# Nanobody variants against an actinomycete biotin attachment protein

Target, biotin attachment protein from Actinomycetes (possibly a single domain of it): MTDVLFPQMSDRPDATGVIVTWFVQSGETVAEDALIAEVALDKVDAEVLAPASGVITLVAAEDQEVPLGSVIATIA

Starting nanobody, numbered sequentially along the chain: QVQLQESGGGLVQPGGSLRLSCAASGSISDLDQMGWYRQPPGKQREWVATIYRSLPTFYADSVKGRFAISRDNAKNTVYLQMNDLKPEDTAVYYCNAIEDDVVSWGQGTQVTVSS

Every structure and outcome described here is a computational prediction, not a measurement.

## Tyrosine in place of Phe58

The starting nanobody is the first template. Its Phe58, in CDR2, rests against the target's Asp14, Thr16 and Pro67. What does tyrosine do here?

Result: A predicted loss, with no reliable model of the complex. Tyrosine only adds a hydroxyl, so the site may lack room or a partner for that group.

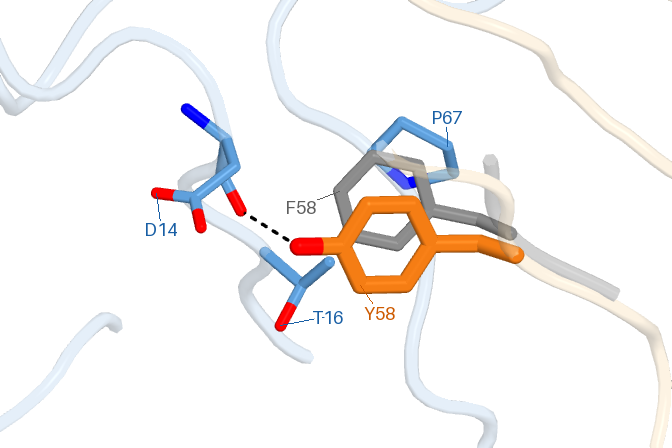
Tyrosine in place of Phe58 near Asp14, Thr16 and Pro67, with the old side chain gray, the new one orange and target residues blue. In every panel, a dashed line is a polar contact in that particular model; the discussion ignores those that don't recur across predictions.

## Tryptophan in place of Thr50

The nanobody's Thr50, also in CDR2, lies against the target's Pro67. How does a bulky tryptophan fare?

Result: The predicted loss is large, and the binding arrangement becomes uncertain. The double ring probably cannot fit where threonine sits.

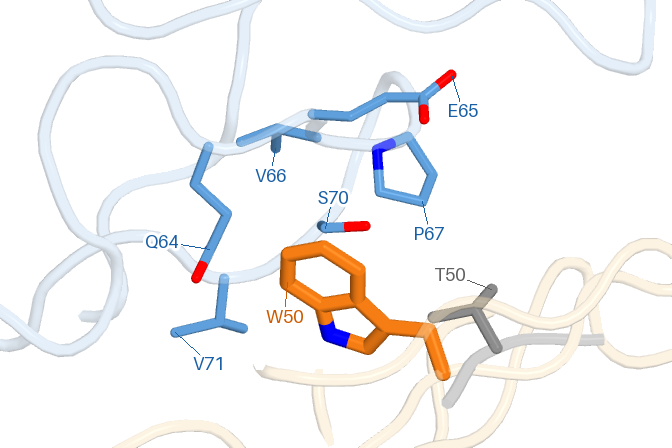
Tryptophan in place of Thr50, with target residues including Val66, Pro67 and Ser70.

## Arginine in place of Val103

In CDR3, Val103 nestles among the target's Asp3, Leu5 and Val71. What follows from changing it to arginine?

Result: This variant suffers a large predicted loss and cannot be placed with confidence. Although arginine could in principle pair with Asp3, a long, charged side chain likely suits the greasy Leu5 and Val71 poorly.

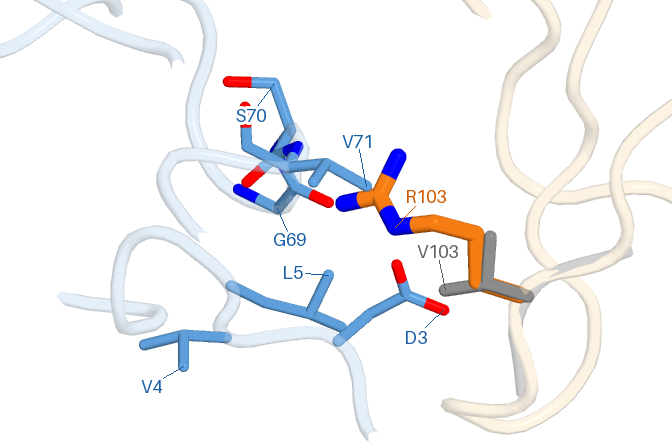
Arginine in place of Val103, overlaid on the template's pose near the target's Asp3, Leu5 and Val71.

## Aspartate in place of Thr50

The template still has Thr50 against the target's Pro67. What if it becomes aspartate, similar in size but charged?

Result: A predicted loss, without a dependable pose. Size alone seems insufficient: a carboxylate is costly to strip of water, and proline offers no hydrogen bond donor in return.

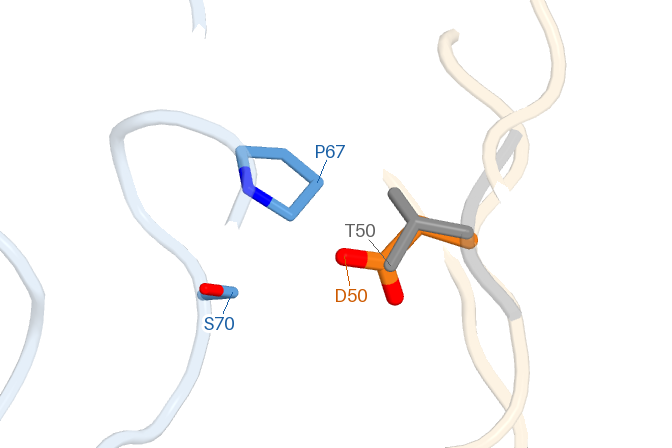
Aspartate in place of Thr50, with the target's Pro67 and Ser70.

## Glutamate in place of Asn96

Asn96, at the base of CDR3, only grazes the target's Val71. How much does a change to glutamate matter?

Result: It brings a large predicted loss and leaves the pose unresolved. The light original contact explains little, but a longer, charged side chain may be hard to accommodate beside the nonpolar valine.

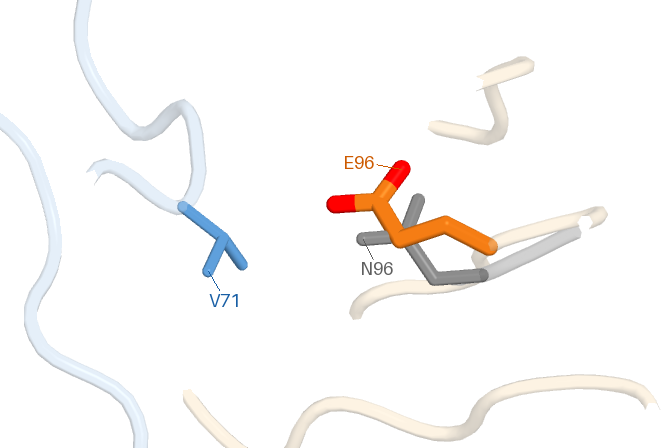
Glutamate in place of Asn96, with the target's Val71.

## Valine in place of Ile98

Ile98 in CDR3 leans on the target's Leu5. What happens with valine, one carbon smaller?

Result: A predicted gain, and this variant becomes the template. Val98 just brushes the target's Leu5 and Gly69, while the nanobody's Gln33 now packs against Gly69. The smaller side chain may let the neighbouring loop settle closer.

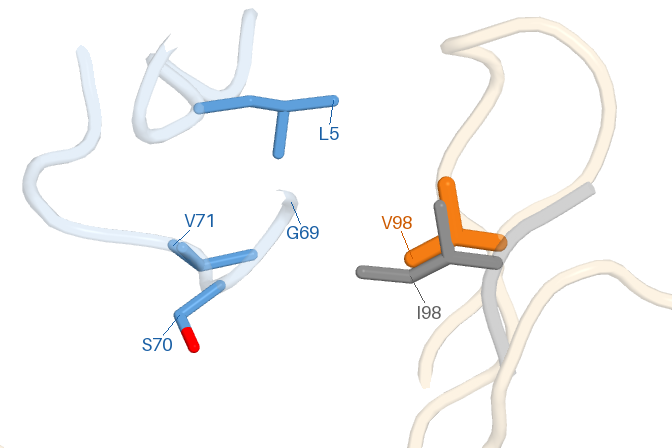
Valine in place of Ile98, with the target's Leu5, Gly69, Ser70 and Val71.

## Tyrosine in place of Thr50

In the Val98 template, Thr50 continues to meet the target's Pro67. Aromatic rings often stack on proline, so how does tyrosine do?

Result: The change gives a large predicted loss and no trustworthy complex. As with tryptophan, the likely obstacle is too much bulk for the space.

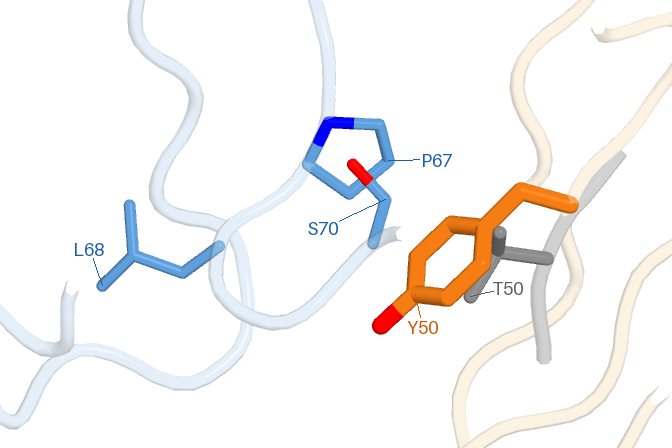
Tyrosine in place of Thr50, with the target's Pro67, Leu68 and Ser70.

## Histidine in place of Phe58

Phe58 covers the target's Asp14, Thr16 and Pro67. What is the effect of histidine's smaller, more polar ring?

Result: Predicted binding is essentially unchanged, and the template keeps phenylalanine. His58 touches the same residues, suggesting that a compact, flat ring matters more here than strong hydrophobicity.

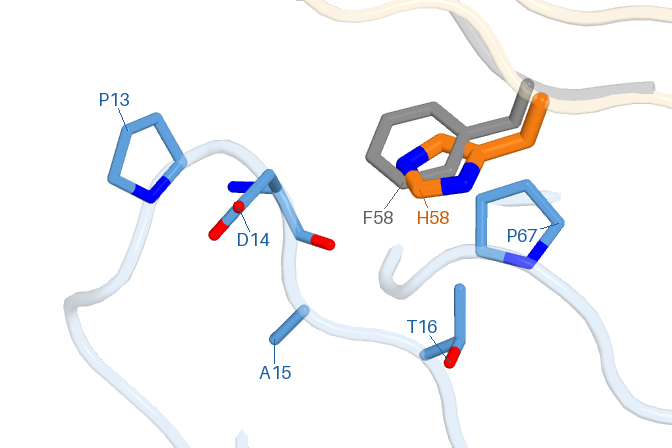
Histidine in place of Phe58, with target residues including Asp14, Thr16 and Pro67.

## Aspartate in place of Tyr52

Tyr52 in CDR2 lies on the target's Pro67 and hydrogen-bonds to the backbone of its Leu68. What does aspartate make of this position?

Result: A predicted loss. Asp52 makes only glancing contact with the target's Pro13, apparently too short to reproduce either the packing or the hydrogen bond.

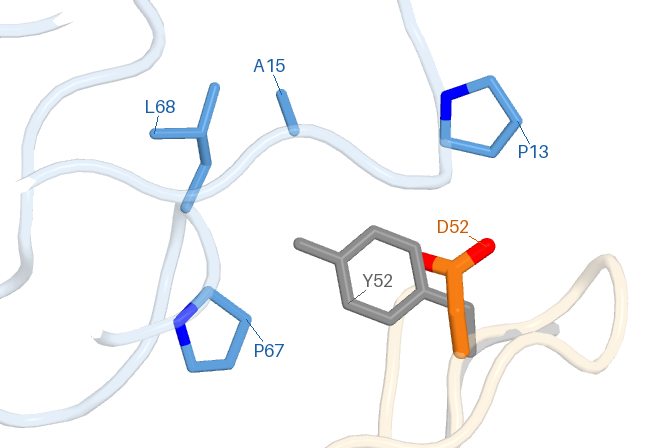
Aspartate in place of Tyr52, with the target's Pro13, Ala15, Pro67 and Leu68.

## Serine in place of Phe58

The ring of Phe58 spans the target's Asp14, Thr16 and Pro67. How does a small serine compare?

Result: The variant shows a predicted loss. Ser58 scarcely reaches Thr16 and Pro67, and the nanobody's Tyr52 loses its hydrogen bond to the target's Leu68 backbone. The ring at 58 may therefore both cover the target and steady its neighbour.

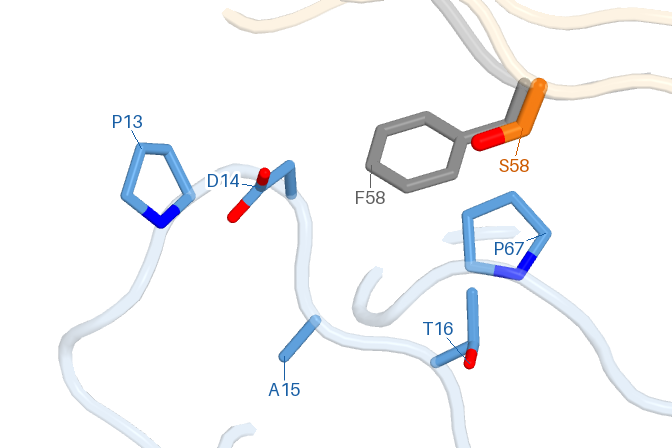
Serine in place of Phe58, with target residues including Asp14, Thr16 and Pro67.

## Leucine in place of Tyr52

Tyr52 combines packing on the target's Pro67 with a hydrogen bond to the Leu68 backbone. What happens with the purely nonpolar leucine?

Result: A predicted loss follows. Leu52 contacts Asp14 and Pro67, but the hydrogen bond is gone and the interface shifts. The nanobody's Trp47 leaves Pro67, meeting Gln64 and forming a backbone hydrogen bond with Val59. Its Gln33 moves from Gly69 to Ser70, and its Phe58 loses Asp14. Together with the aspartate variant, this suggests that tyrosine's ring and hydroxyl help hold the pose.

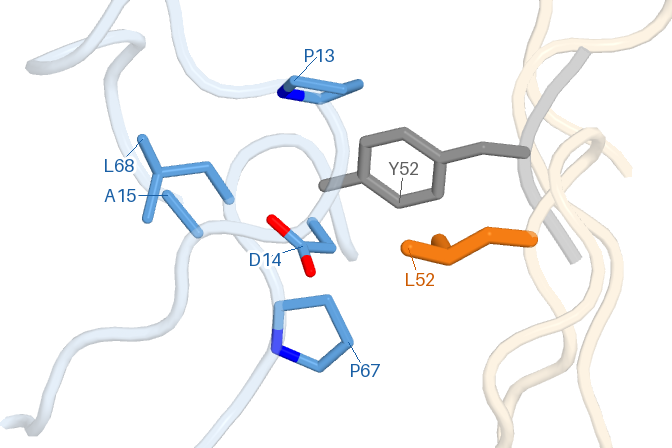
Leucine in place of Tyr52, with target residues including Asp14, Pro67 and Leu68.

## Serine in place of Pro56

In the current template, Pro56 of CDR2 makes only faint contact with the target's Pro13. What does serine do there?

Result: The change yields a predicted gain and joins Val98 in the template. Ser56 packs against the target's Asp14 and hydrogen-bonds to it, although the nanobody's Phe58 slips off Pro67. Unlike proline, serine can donate hydrogen bonds, which plausibly suits this acidic partner.

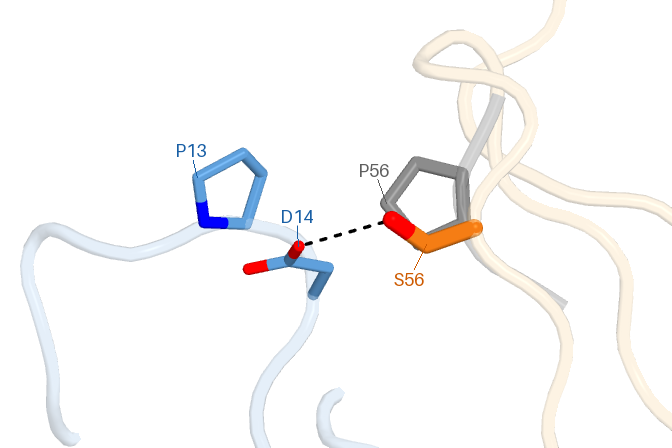
Serine in place of Pro56, with the target's Pro13 and Asp14.

## Tryptophan in place of Thr50, alongside Ser56 and Val98

Thr50 still abuts the target's Pro67. How does tryptophan fare in the updated template?

Result: Once more there is a large predicted loss, with no convincing pose. The changes elsewhere do not seem to have opened any room here.

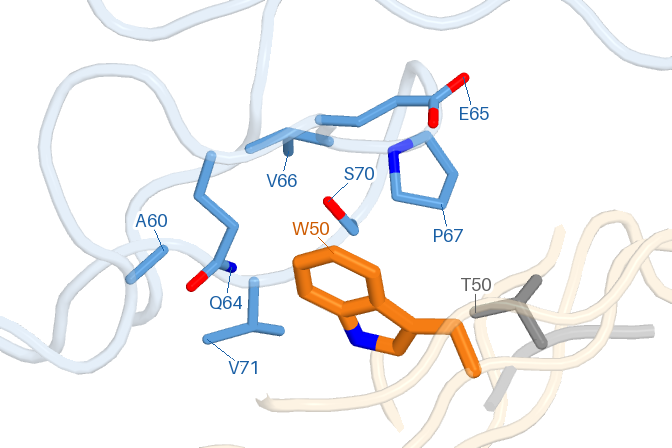
Tryptophan in place of Thr50, with target residues including Gln64, Val66, Pro67 and Val71.

## Aspartate in place of Asn96

Asn96 sits at the fringe of the target's Val71. What if it becomes aspartate, nearly identical in shape?

Result: A predicted loss, though Asp96 keeps the same light touch on Val71. The contacts do not explain it, but since glutamate also loses, negative charge is a reasonable suspect.

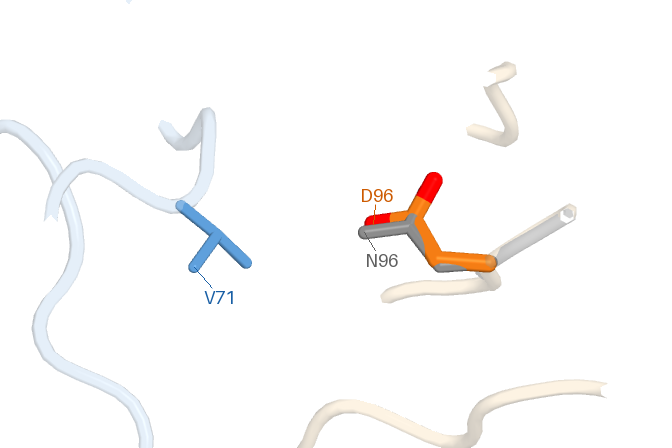
Aspartate in place of Asn96, with the target's Val71.

## Glutamate in place of Asp101

Asp101 in CDR3 rests on the target's Leu5. Does the extra length of glutamate make a difference?

Result: The prediction shows no appreciable change, so Asp101 stays. Glu101 also lies against Leu5, and the position appears to accept either acid.

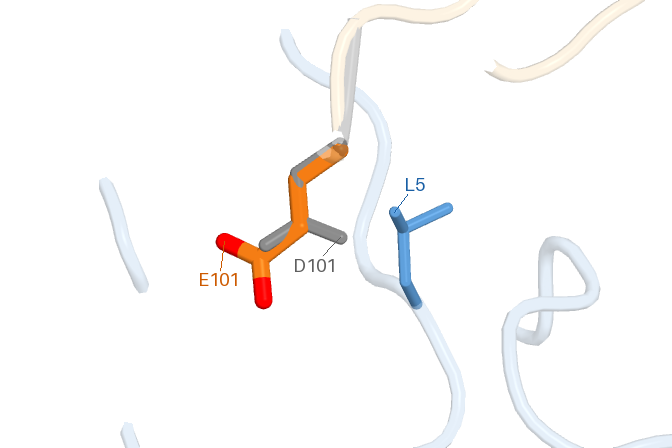
Glutamate in place of Asp101, with the target's Leu5.

## Leucine in place of Gln33

Gln33 in CDR1 hydrogen-bonds to the target's backbone at Leu68 and Gly69 and packs against Gly69. How does leucine, whose side chain cannot form such bonds, compare?

Result: A predicted gain, and Leu33 enters the template with Ser56 and Val98. Only the packing on Gly69 remains. Glycine leaves the backbone accessible, and covering it with a nonpolar group may be worth more than hydrogen bonds that compete with water.

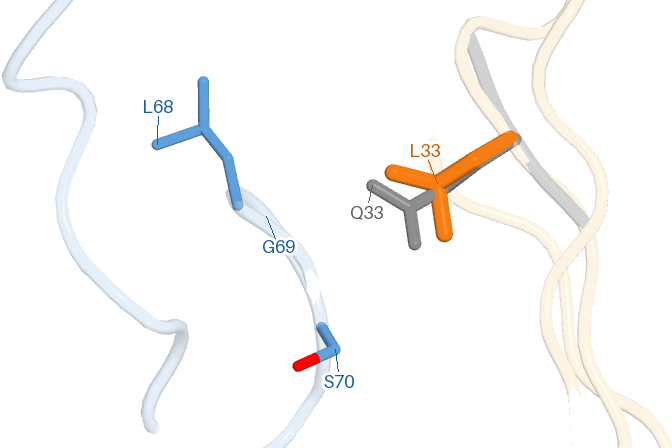
Leucine in place of Gln33, with the target's Leu68, Gly69 and Ser70.

## Isoleucine in place of Val98

Val98 lightly touches the target's Leu5 and Gly69. What does restoring isoleucine do, now that Leu33 and Ser56 are present?

Result: The predicted loss is large, so valine stays. Ile98 packs on Leu5 again, and that contact does not account for the drop. One possibility is that the extra carbon crowds the area where the nanobody's Leu33 meets the target's Gly69.

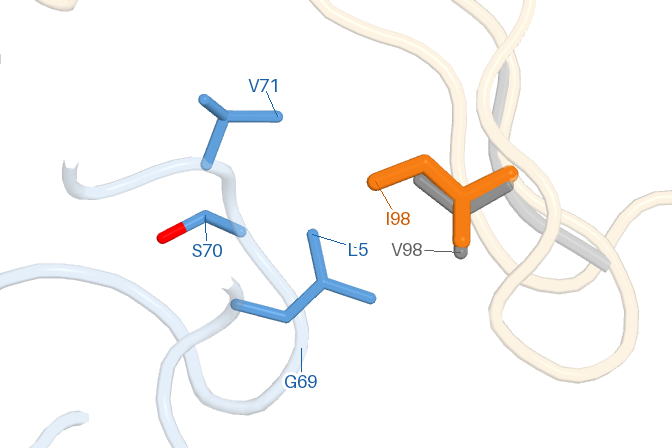
Isoleucine in place of Val98, with the target's Leu5, Gly69, Ser70 and Val71.

## The best design overall

The best design has leucine in place of Gln33, serine in place of Pro56 and valine in place of Ile98. It shows a large predicted gain over the starting nanobody, and its interface is modelled with confidence.

Its sequence: QVQLQESGGGLVQPGGSLRLSCAASGSISDLDLMGWYRQPPGKQREWVATIYRSLSTFYADSVKGRFAISRDNAKNTVYLQMNDLKPEDTAVYYCNAVEDDVVSWGQGTQVTVSS

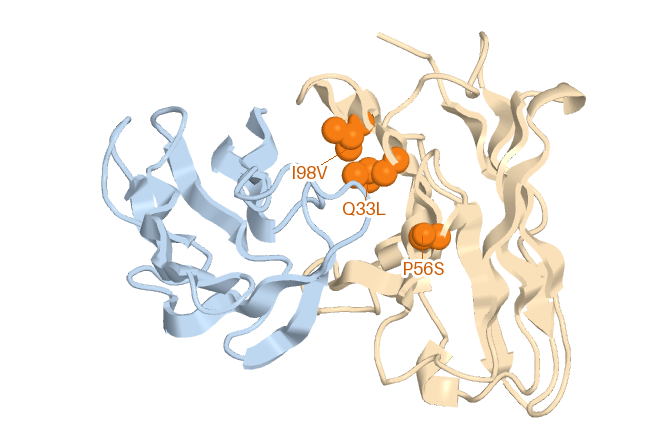
The final complex, with the target pale blue, the nanobody pale orange and the side chains of Leu33, Ser56 and Val98 as orange spheres.

## What this target wants from a binder

The modelled interface centres on the target's stretch from Val66 to Val71, flanked by Asp3 and Leu5 and by the loop around Asp14. Nanobody framework residues carry much of it. Tyr37 packs on Val59 and Val71 and bonds to the Val71 backbone, Gln44 bonds to Ser26 and the Leu58 backbone, Trp47 covers Val66 and Pro67, and Trp105 bonds to Asp3 and packs on Val71. None of these framework positions is varied, so their preferences are untested.

In CDR2, the predictions favor small, uncharged threonine at 50 and a compact ring, phenylalanine or histidine, at 58. They favor tyrosine at 52, which in the best design lies against the target's Pro13, Asp14 and Pro67 and bonds to the backbone of Ala15 and Leu68. At 56 they favor serine, a hydrogen bond partner for Asp14.

In CDR1 and CDR3, they favor modest nonpolar side chains: leucine at 33 over the target's Gly69, valine at 98, and valine at 103 against Leu5 and Val71. Neutral asparagine is preferred at 96, while either acid serves at 101.

The predictions argue against bulky rings or aspartate at 50, aspartate or leucine at 52, tyrosine or serine at 58, acids at 96, isoleucine at 98 and arginine at 103. Positions 33 and 98 show that more hydrogen bonds or fuller packing need not improve predicted binding to this target.